# Mutating a minibinder against a Spirochaetia HAD-superfamily hydrolase

The binder covered a largely helical surface of its target, a HAD-superfamily hydrolase (subfamily IA, variant 3) from Spirochaetia, where hydrophobic side chains lay among serines and charged residues. Every structure and outcome here reflects a computed view of the interface, not a laboratory measurement.

Target sequence: MRTDKALTFDFNGTLFWDTEYHRIAWSSVSVLYRNKPLSLAESHYLNGRTNSETIAYLLGHMPDAEQLARISEDKELLYQEICMKNQPLLLAPGFLDLVVRAKEQGVRMAIATSAGKSNIERYKAWFKLTDFIDENLIIYDNGLRKGKPEPDIYLDACKALGMEGRQCIVFEDTKAGILSAQAAGIGSIWAVLSPGSDTQTIKAMEGVHGLLNDFSQFALE

Starting minibinder, 63 residues: SMTPEEKKKLKRRVLEVISVIFQIFDKVNLLIEFGEDKYKTQTIELLKELGEKSNDLYKVLKK

Here is the predicted structure of the unmutated complex.
């Protein structure tokens, strides 16, 4: 195993290009609770955040545990239905080739996602994630840490990898995710310009080491 | 008065209608932007789904 670098991937919008499915589901929920859909600016602002943070935004206050569970269920059932209509579900172009190269070089890989447990279990089943990444290196929203843009999830990923942030390469598709990685002291941050990402804002951000249209453009050295 | 289960079912049916409308909006915007026949086909399929979801909602309210 190499000890000089590791790869850490955001999931939604980075490895699985589902940004518009989440947007449709959240906009539908927004209509139910606010009588209006999410604006494009609101969608970009909320991308990469946890369910609790998104629901707090919609309500104008932190949800209690019952509200969180109920509104999350409303959103996730819609999202899952949309996913099932858009078969086959595929990981981002070039990612599986990158997995092969990382394994050949002994480079460890982690996922750091704002997705909750129910969705991460679906993704494990849909994409066979544990064939690529050790289960203990899949860091998801367990309700115990602050969400992106706070550094917490990337600090936890680095800890699980046994590495300092400067040794990690992060792939992200959202402003919140990029800010999270920066706050964690991540050494190299690559933005994935997937469908539905706020490419104008991301291209203007400082401290992004590179831009990818897909993973075929990333050279693991 | 409605039971909690009836309220949950009604809310679910409303969300399904709203979701399909937003999917139609997205596909129509792609059709306008790119003019590709796949977006027209996808929109037509979503219009059929809207009819089905609207009928599901109607049935809940009719009871």
């Amino acid at each position: 195993m190499r000890t000089d670098k590791a790869l850490t991937f955001d999931f939604n919008g980075t490895l699985f290009w589902d940004t518009e499915y989440h947007r449709i589901a959240w906009s539908s929920v927004s209509v139910l609770y606010r009588n209006k859909p999410l604006s494009l600016a609101e969608s970009h602002y909320l991308n990469g955040r946890t369910n609790s943070e998104t629901i707090a935004y919609l309500l104008g206050h932190m949800p209690d545990a019952e509200q969180l569970a109920r509104i999350s269920e409303d959103k996730e059932l819609l999202y899952q239905e949309i996913c099932m209509k858009n078969q086959p579900l595929l990981l981002a172009p070039g990612f599986l080739d990158l997995v092969v190269r990382a394994k050949e070089q002994g480079v460890r890989m982690a996922i750091a996602t704002s997705a909750g447990k129910s969705n991460i279990e679906r993704y494990k089943a849909w994409f066979k994630l544990t064939d690529f990444i050790d289960e203990n290196l899949i860091i998801y929203d367990n309700g115990l840490r602050k969400g992106k843009p706070e550094p917490d999830i990337y600090l936890d990923a680095c800890k699980a990898l046994g590495m300092e942030g400067r040794q990690c390469i992060v792939f992200e598709d959202t402003k919140a995710g990029i800010l999270s990685a920066q706050a964690a002291g991540i050494g190299s941050i690559w933005a994935v310009l997937s469908p539905g990402s706020d490419t104008q804002t991301i291209k203007a951000m400082e401290g992004v080491h590179g831009l990818l249209n897909d993973f075929s453009q990333f050279a693991l050295e | 008065s409605m039971t909690p289960e009836e309220k949950k079912k009604l809310k679910r049916r409303v969300l399904e209608v709203i979701s399909v409308i937003f999917q139609i909006f997205d596909k129509v915007n792609l059709l306008i932007e790119f003019g590709e026949d796949k977006y027209k086909t996808q929109t037509i399929e979503l219009l059929k789904e809207l009819g089905e979801k609207s009928n599901d909602l109607y049935k809940v309210l009719k009871k």

The site joined two stretches of the target, roughly E20 to P37 and R70 to K85. The binder met them mainly through its first helix. Each mutant was made from, and compared with, the best design at that point, called the parent.

## 1. K11R

K11R in the binder strengthened predicted binding to the target. The first-helix lysine had sat near the target's R70, another positive charge. Arginine kept that neighbour but lay against it and L32, and formed a salt bridge with the target's D74. Its longer reach probably made the difference, and K11R was carried forward.

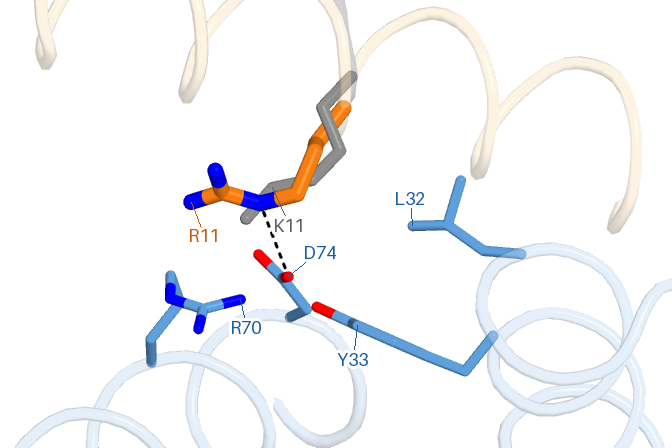
K11R is shown with the old side chain in gray, the new one in orange, and target residues L32, Y33, R70 and D74 in blue. Here and below, any dashes link polar atoms that lie close in one sampled model; the text follows the consensus of the predictions, so the two can differ.

## 2. S19G/L46H

With S19G/L46H, the binder was predicted to hold about as tightly as the parent. Glycine kept the backbone hydrogen bond to the target's S28 but lost contact with L78. On the second helix, histidine gave up leucine's glancing contact with the target's K85, and the binder's Q23 lost its hydrogen bond to that lysine. These contacts appeared dispensable, and the parent stayed.

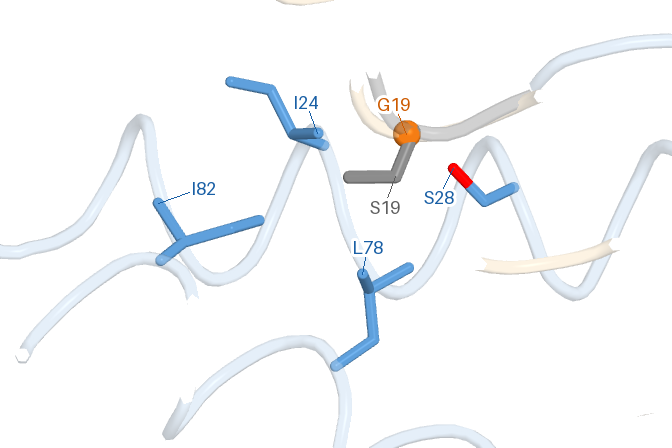
S19G is shown with target residues I24, S28, L78 and I82.

## 3. E16R

The outcome of E16R was a predicted gain in binding. The first-helix glutamate had faced the target's E81, and arginine turned that likely repulsion into a salt bridge. Nearby, the binder's R12 now paired with the target's E73 and D74, while the binder's K8 let go of E73. E16R joined the parent.

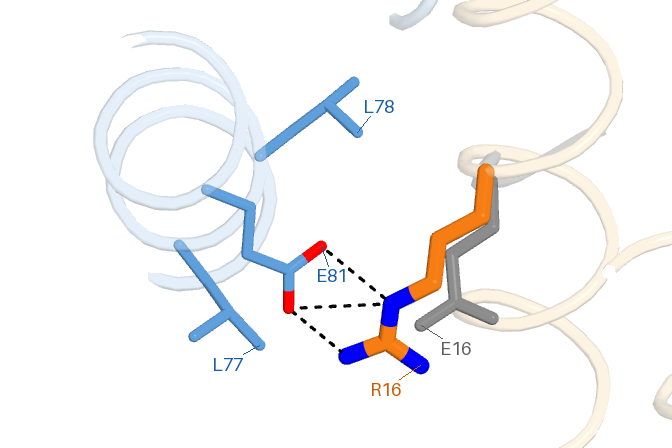
E16R is shown with target residues L77, L78 and E81.

## 4. R11K/L46F

The affinity of R11K/L46F was estimated to be far lower than the parent's. Lysine still touched the target's L32 but lost the salt bridge to D74 while remaining near R70. Phenylalanine made no lasting contact, and the binder's Q23 again lost its hydrogen bond. The first mutant suggested that reverting position 11 contributed, although L46F may have too. Neither mutation was kept.

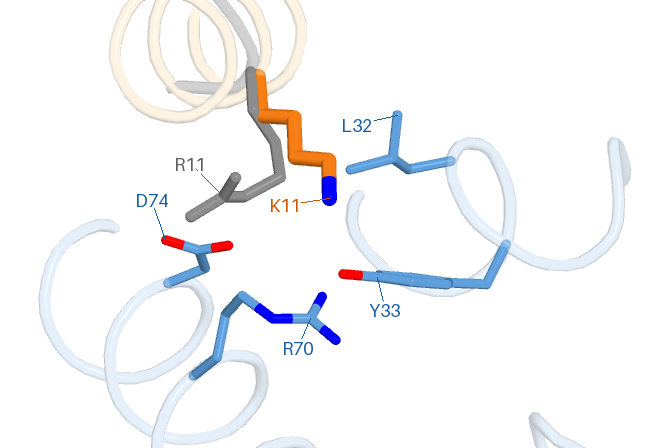
R11K is shown with target residues L32, Y33, R70 and D74.

## 5. R12Y/E49Y

When R12Y/E49Y was put into the binder, predicted affinity fell. R12 had formed salt bridges with the target's E73 and D74, and E49, on the second helix, with its K85. Both tyrosines instead hydrogen-bonded to the target's E81, and Y12 lay along L77 and L78. Neutral rings may have been poor substitutes for charge pairs, though neither mutation was tested alone. The parent stayed.

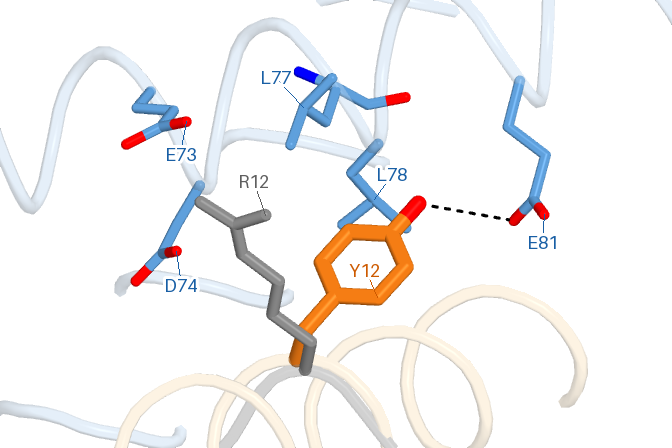
R12Y is shown with target residues E73, D74, L77, L78 and E81.

## 6. I18Y

Set against the parent, I18Y was modelled as a roughly equivalent binder. Isoleucine, midway along the first helix, had rested against the target's S28 and V31. Tyrosine preserved those contacts and also reached L32. There seemed to be room for a ring but little reward, so I18 remained.

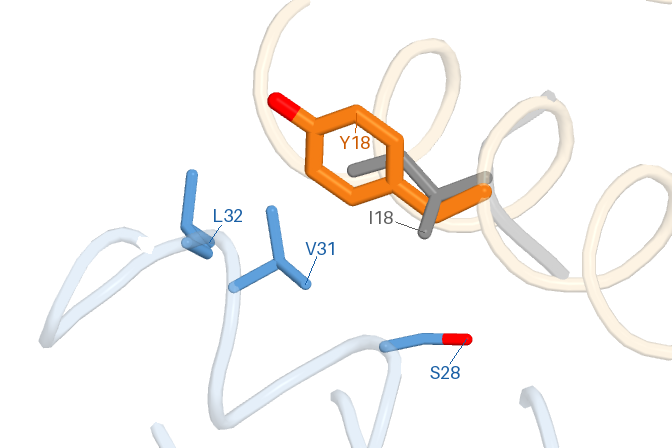
I18Y is shown with target residues S28, V31 and L32.

## 7. R12G/F22H

R12G/F22H weakened predicted binding. Glycine removed R12's salt bridges and its contact with the target's L77, and may have loosened the helix. Further along, F22 had covered the target's S27, S28, V31 and P37; histidine hydrogen-bonded to S28 but left V31 and P37. Either mutation could explain the loss, and both were dropped.

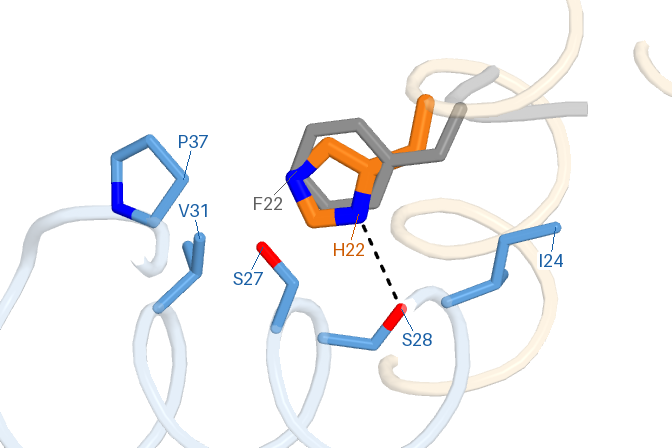
F22H is shown with target residues I24, S27, S28, V31 and P37.

## 8. R11Y/F22Y

R11Y/F22Y gave a binder predicted to be far looser than the parent. Y11 touched only the target's L32, forfeiting the salt bridge to D74. Y22 traded the target's S28 and V31 for I24 and R23, hydrogen-bonding to the latter. This mutant alone could not apportion the loss, and the parent stayed.

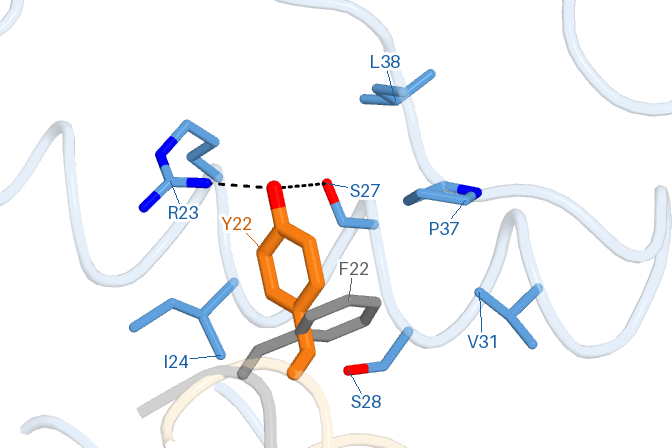
F22Y is shown with target residues R23, I24, S27, S28, V31, P37 and L38.

## 9. F22Y

The outcome of F22Y alone was a predicted loss of binding. The ring again left the target's S28 and V31 and hydrogen-bonded to R23, suggesting that the hydroxyl drew it from a better seat. The previous mutant's larger loss implied an additional cost from R11Y. F22 was retained.

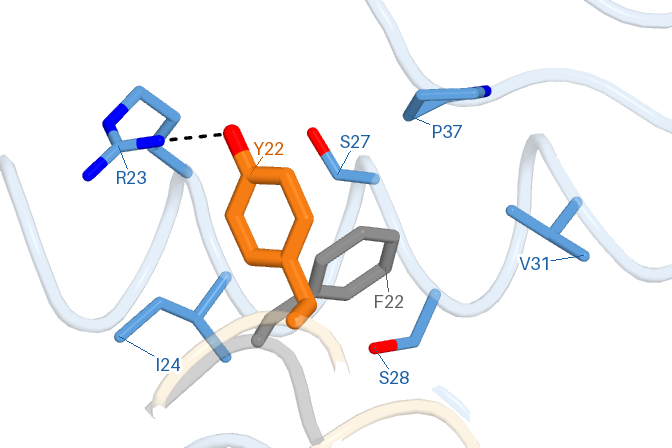
F22Y is shown with target residues R23, I24, S27, S28, V31 and P37.

## 10. I18N

The affinity of I18N was estimated to be lower than the parent's. Asparagine hydrogen-bonded to the backbone of the target's S28 but lost V31. Since isoleucine and tyrosine both reached that valine and fared alike, covering it probably mattered more than adding a polar bond. I18 stayed.

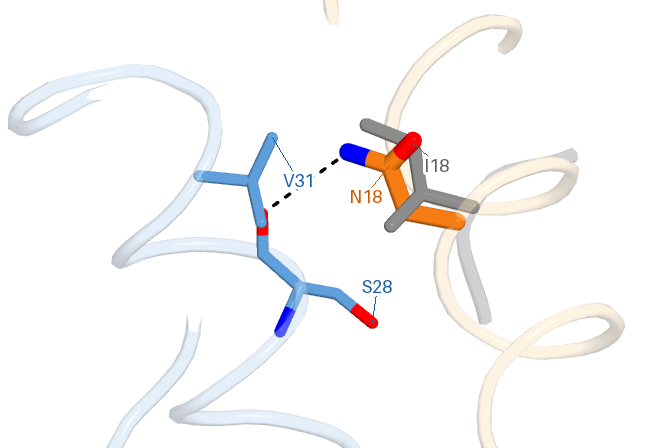
I18N is shown with target residues S28 and V31.

## 11. R13A/F22I

When R13A/F22I was introduced, predicted affinity rose. Position 13 had no lasting target contact before or after. I22 kept the target's S27 and S28 but gave up V31 and P37, and the binder's R12 and Q23 lost their links to the target's E73 and K85, respectively. The contacts did not explain the gain, and neither mutation was isolated. Both were carried forward.

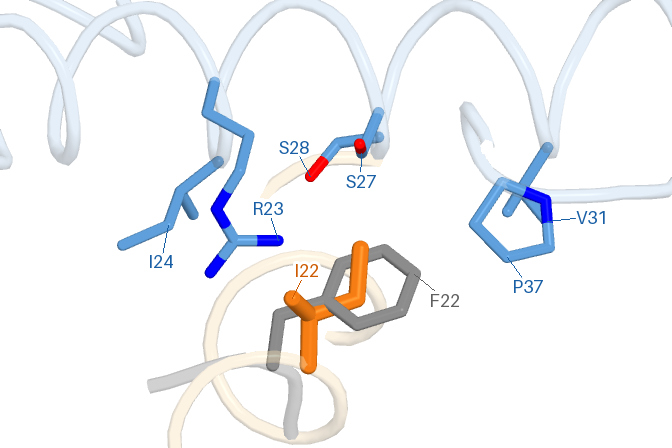
F22I is shown with target residues R23, I24, S27, S28, V31 and P37.

## 12. S19F/I22W

Against the new parent, S19F/I22W was modelled as a much weaker binder. F19 reached the target's I24, L78, E81 and I82 but lost the backbone hydrogen bond to S28. W22 contacted the target's V31 and P37 in place of S27 and S28. Together, the bulky rings may have propped the helix away from those serines. Neither was kept.

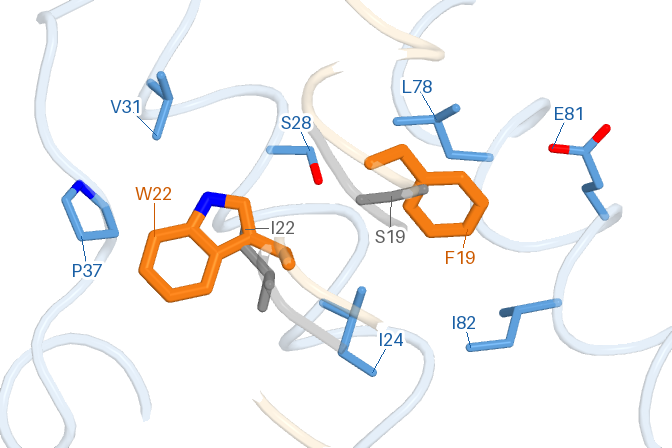
S19F/I22W is shown with target residues I24, S28, V31, P37, L78, E81 and I82.

## 13. S1N

S1N left predicted binding essentially as it was. Neither serine nor asparagine engaged the target from the binder's N-terminal loop, which probably explained the indifference. The parent stayed.

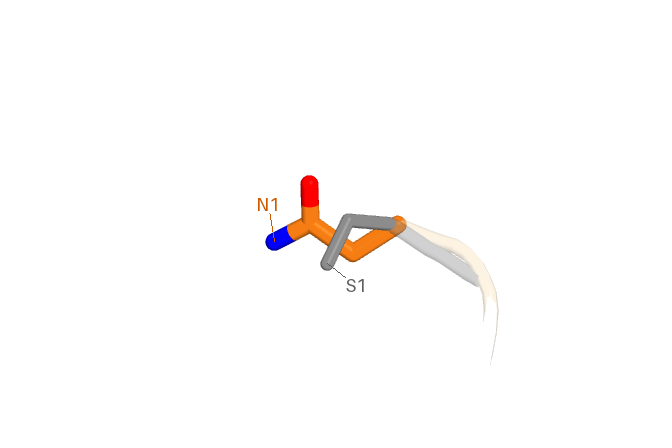
S1N is shown with no target residue close enough to be drawn.

## 14. Q23E

With Q23E, the binder was predicted to be about as tight as the parent. Glutamate kept this first-helix position against the target's I24 and added a salt bridge to K85. The cost of drawing charges out of water may have offset the pairing. Q23 remained.

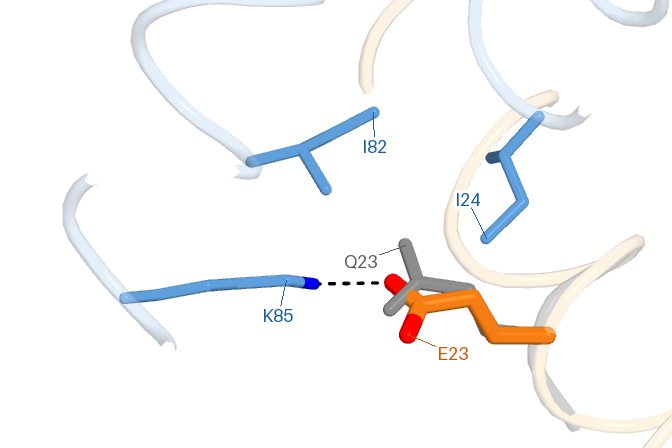
Q23E is shown with target residues I24, I82 and K85.

## 15. V28A/L47I

The outcome of V28A/L47I was no real change in predicted binding. These binder positions, on the first and second helices, made no lasting target contact in either form. The nonpolar swaps appeared tolerated but were not kept.

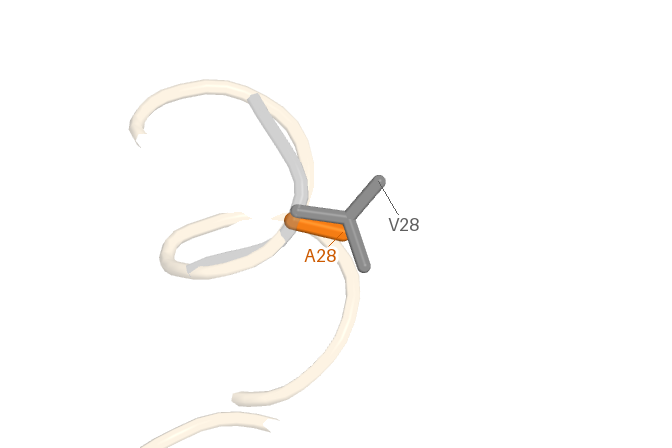
V28A is shown with no target residue close enough to be drawn.

## What the predictions favored

The best design overall carried K11R/R13A/E16R/F22I and was predicted to bind far better than the start.

Final sequence: SMTPEEKKKLRRAVLRVISVIIQIFDKVNLLIEFGEDKYKTQTIELLKELGEKSNDLYKVLKK

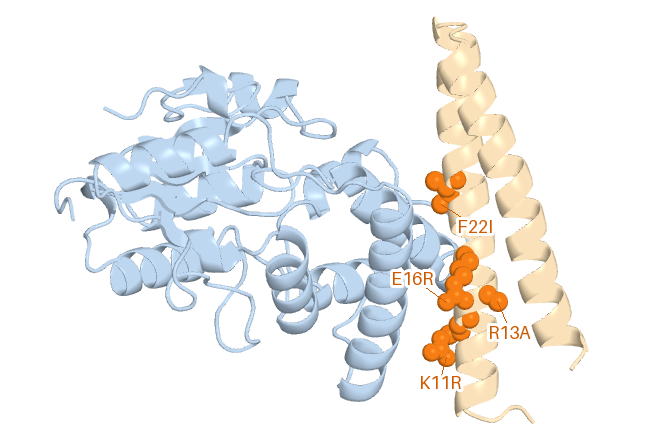
The whole final complex is shown with the target in pale blue, the binder in pale orange, and side chains that differ from the start as orange spheres.

The predictions favored arginines facing the target's acidic residues: binder position 11 paired with D74, and position 16 with E81. The binder's R12 also met D74, and its E49 met K85, although both were replaced only in double mutants.

Beside those charges, the favored binder laid hydrophobic side chains around the target's S28. Its L15, never varied, met the target's V29 and L32, while position 18 appeared to need a side chain that covered V31. Position 19 accepted small residues, serine or glycine, and position 22 did best with isoleucine, tested only alongside R13A.

The predictions argued against an acid at 16, lysine or tyrosine at 11, asparagine at 18, tyrosine at 22, and bulky rings at 19 and 22 together. New hydrogen bonds were a poor trade when they came at the expense of nonpolar contact or salt bridges.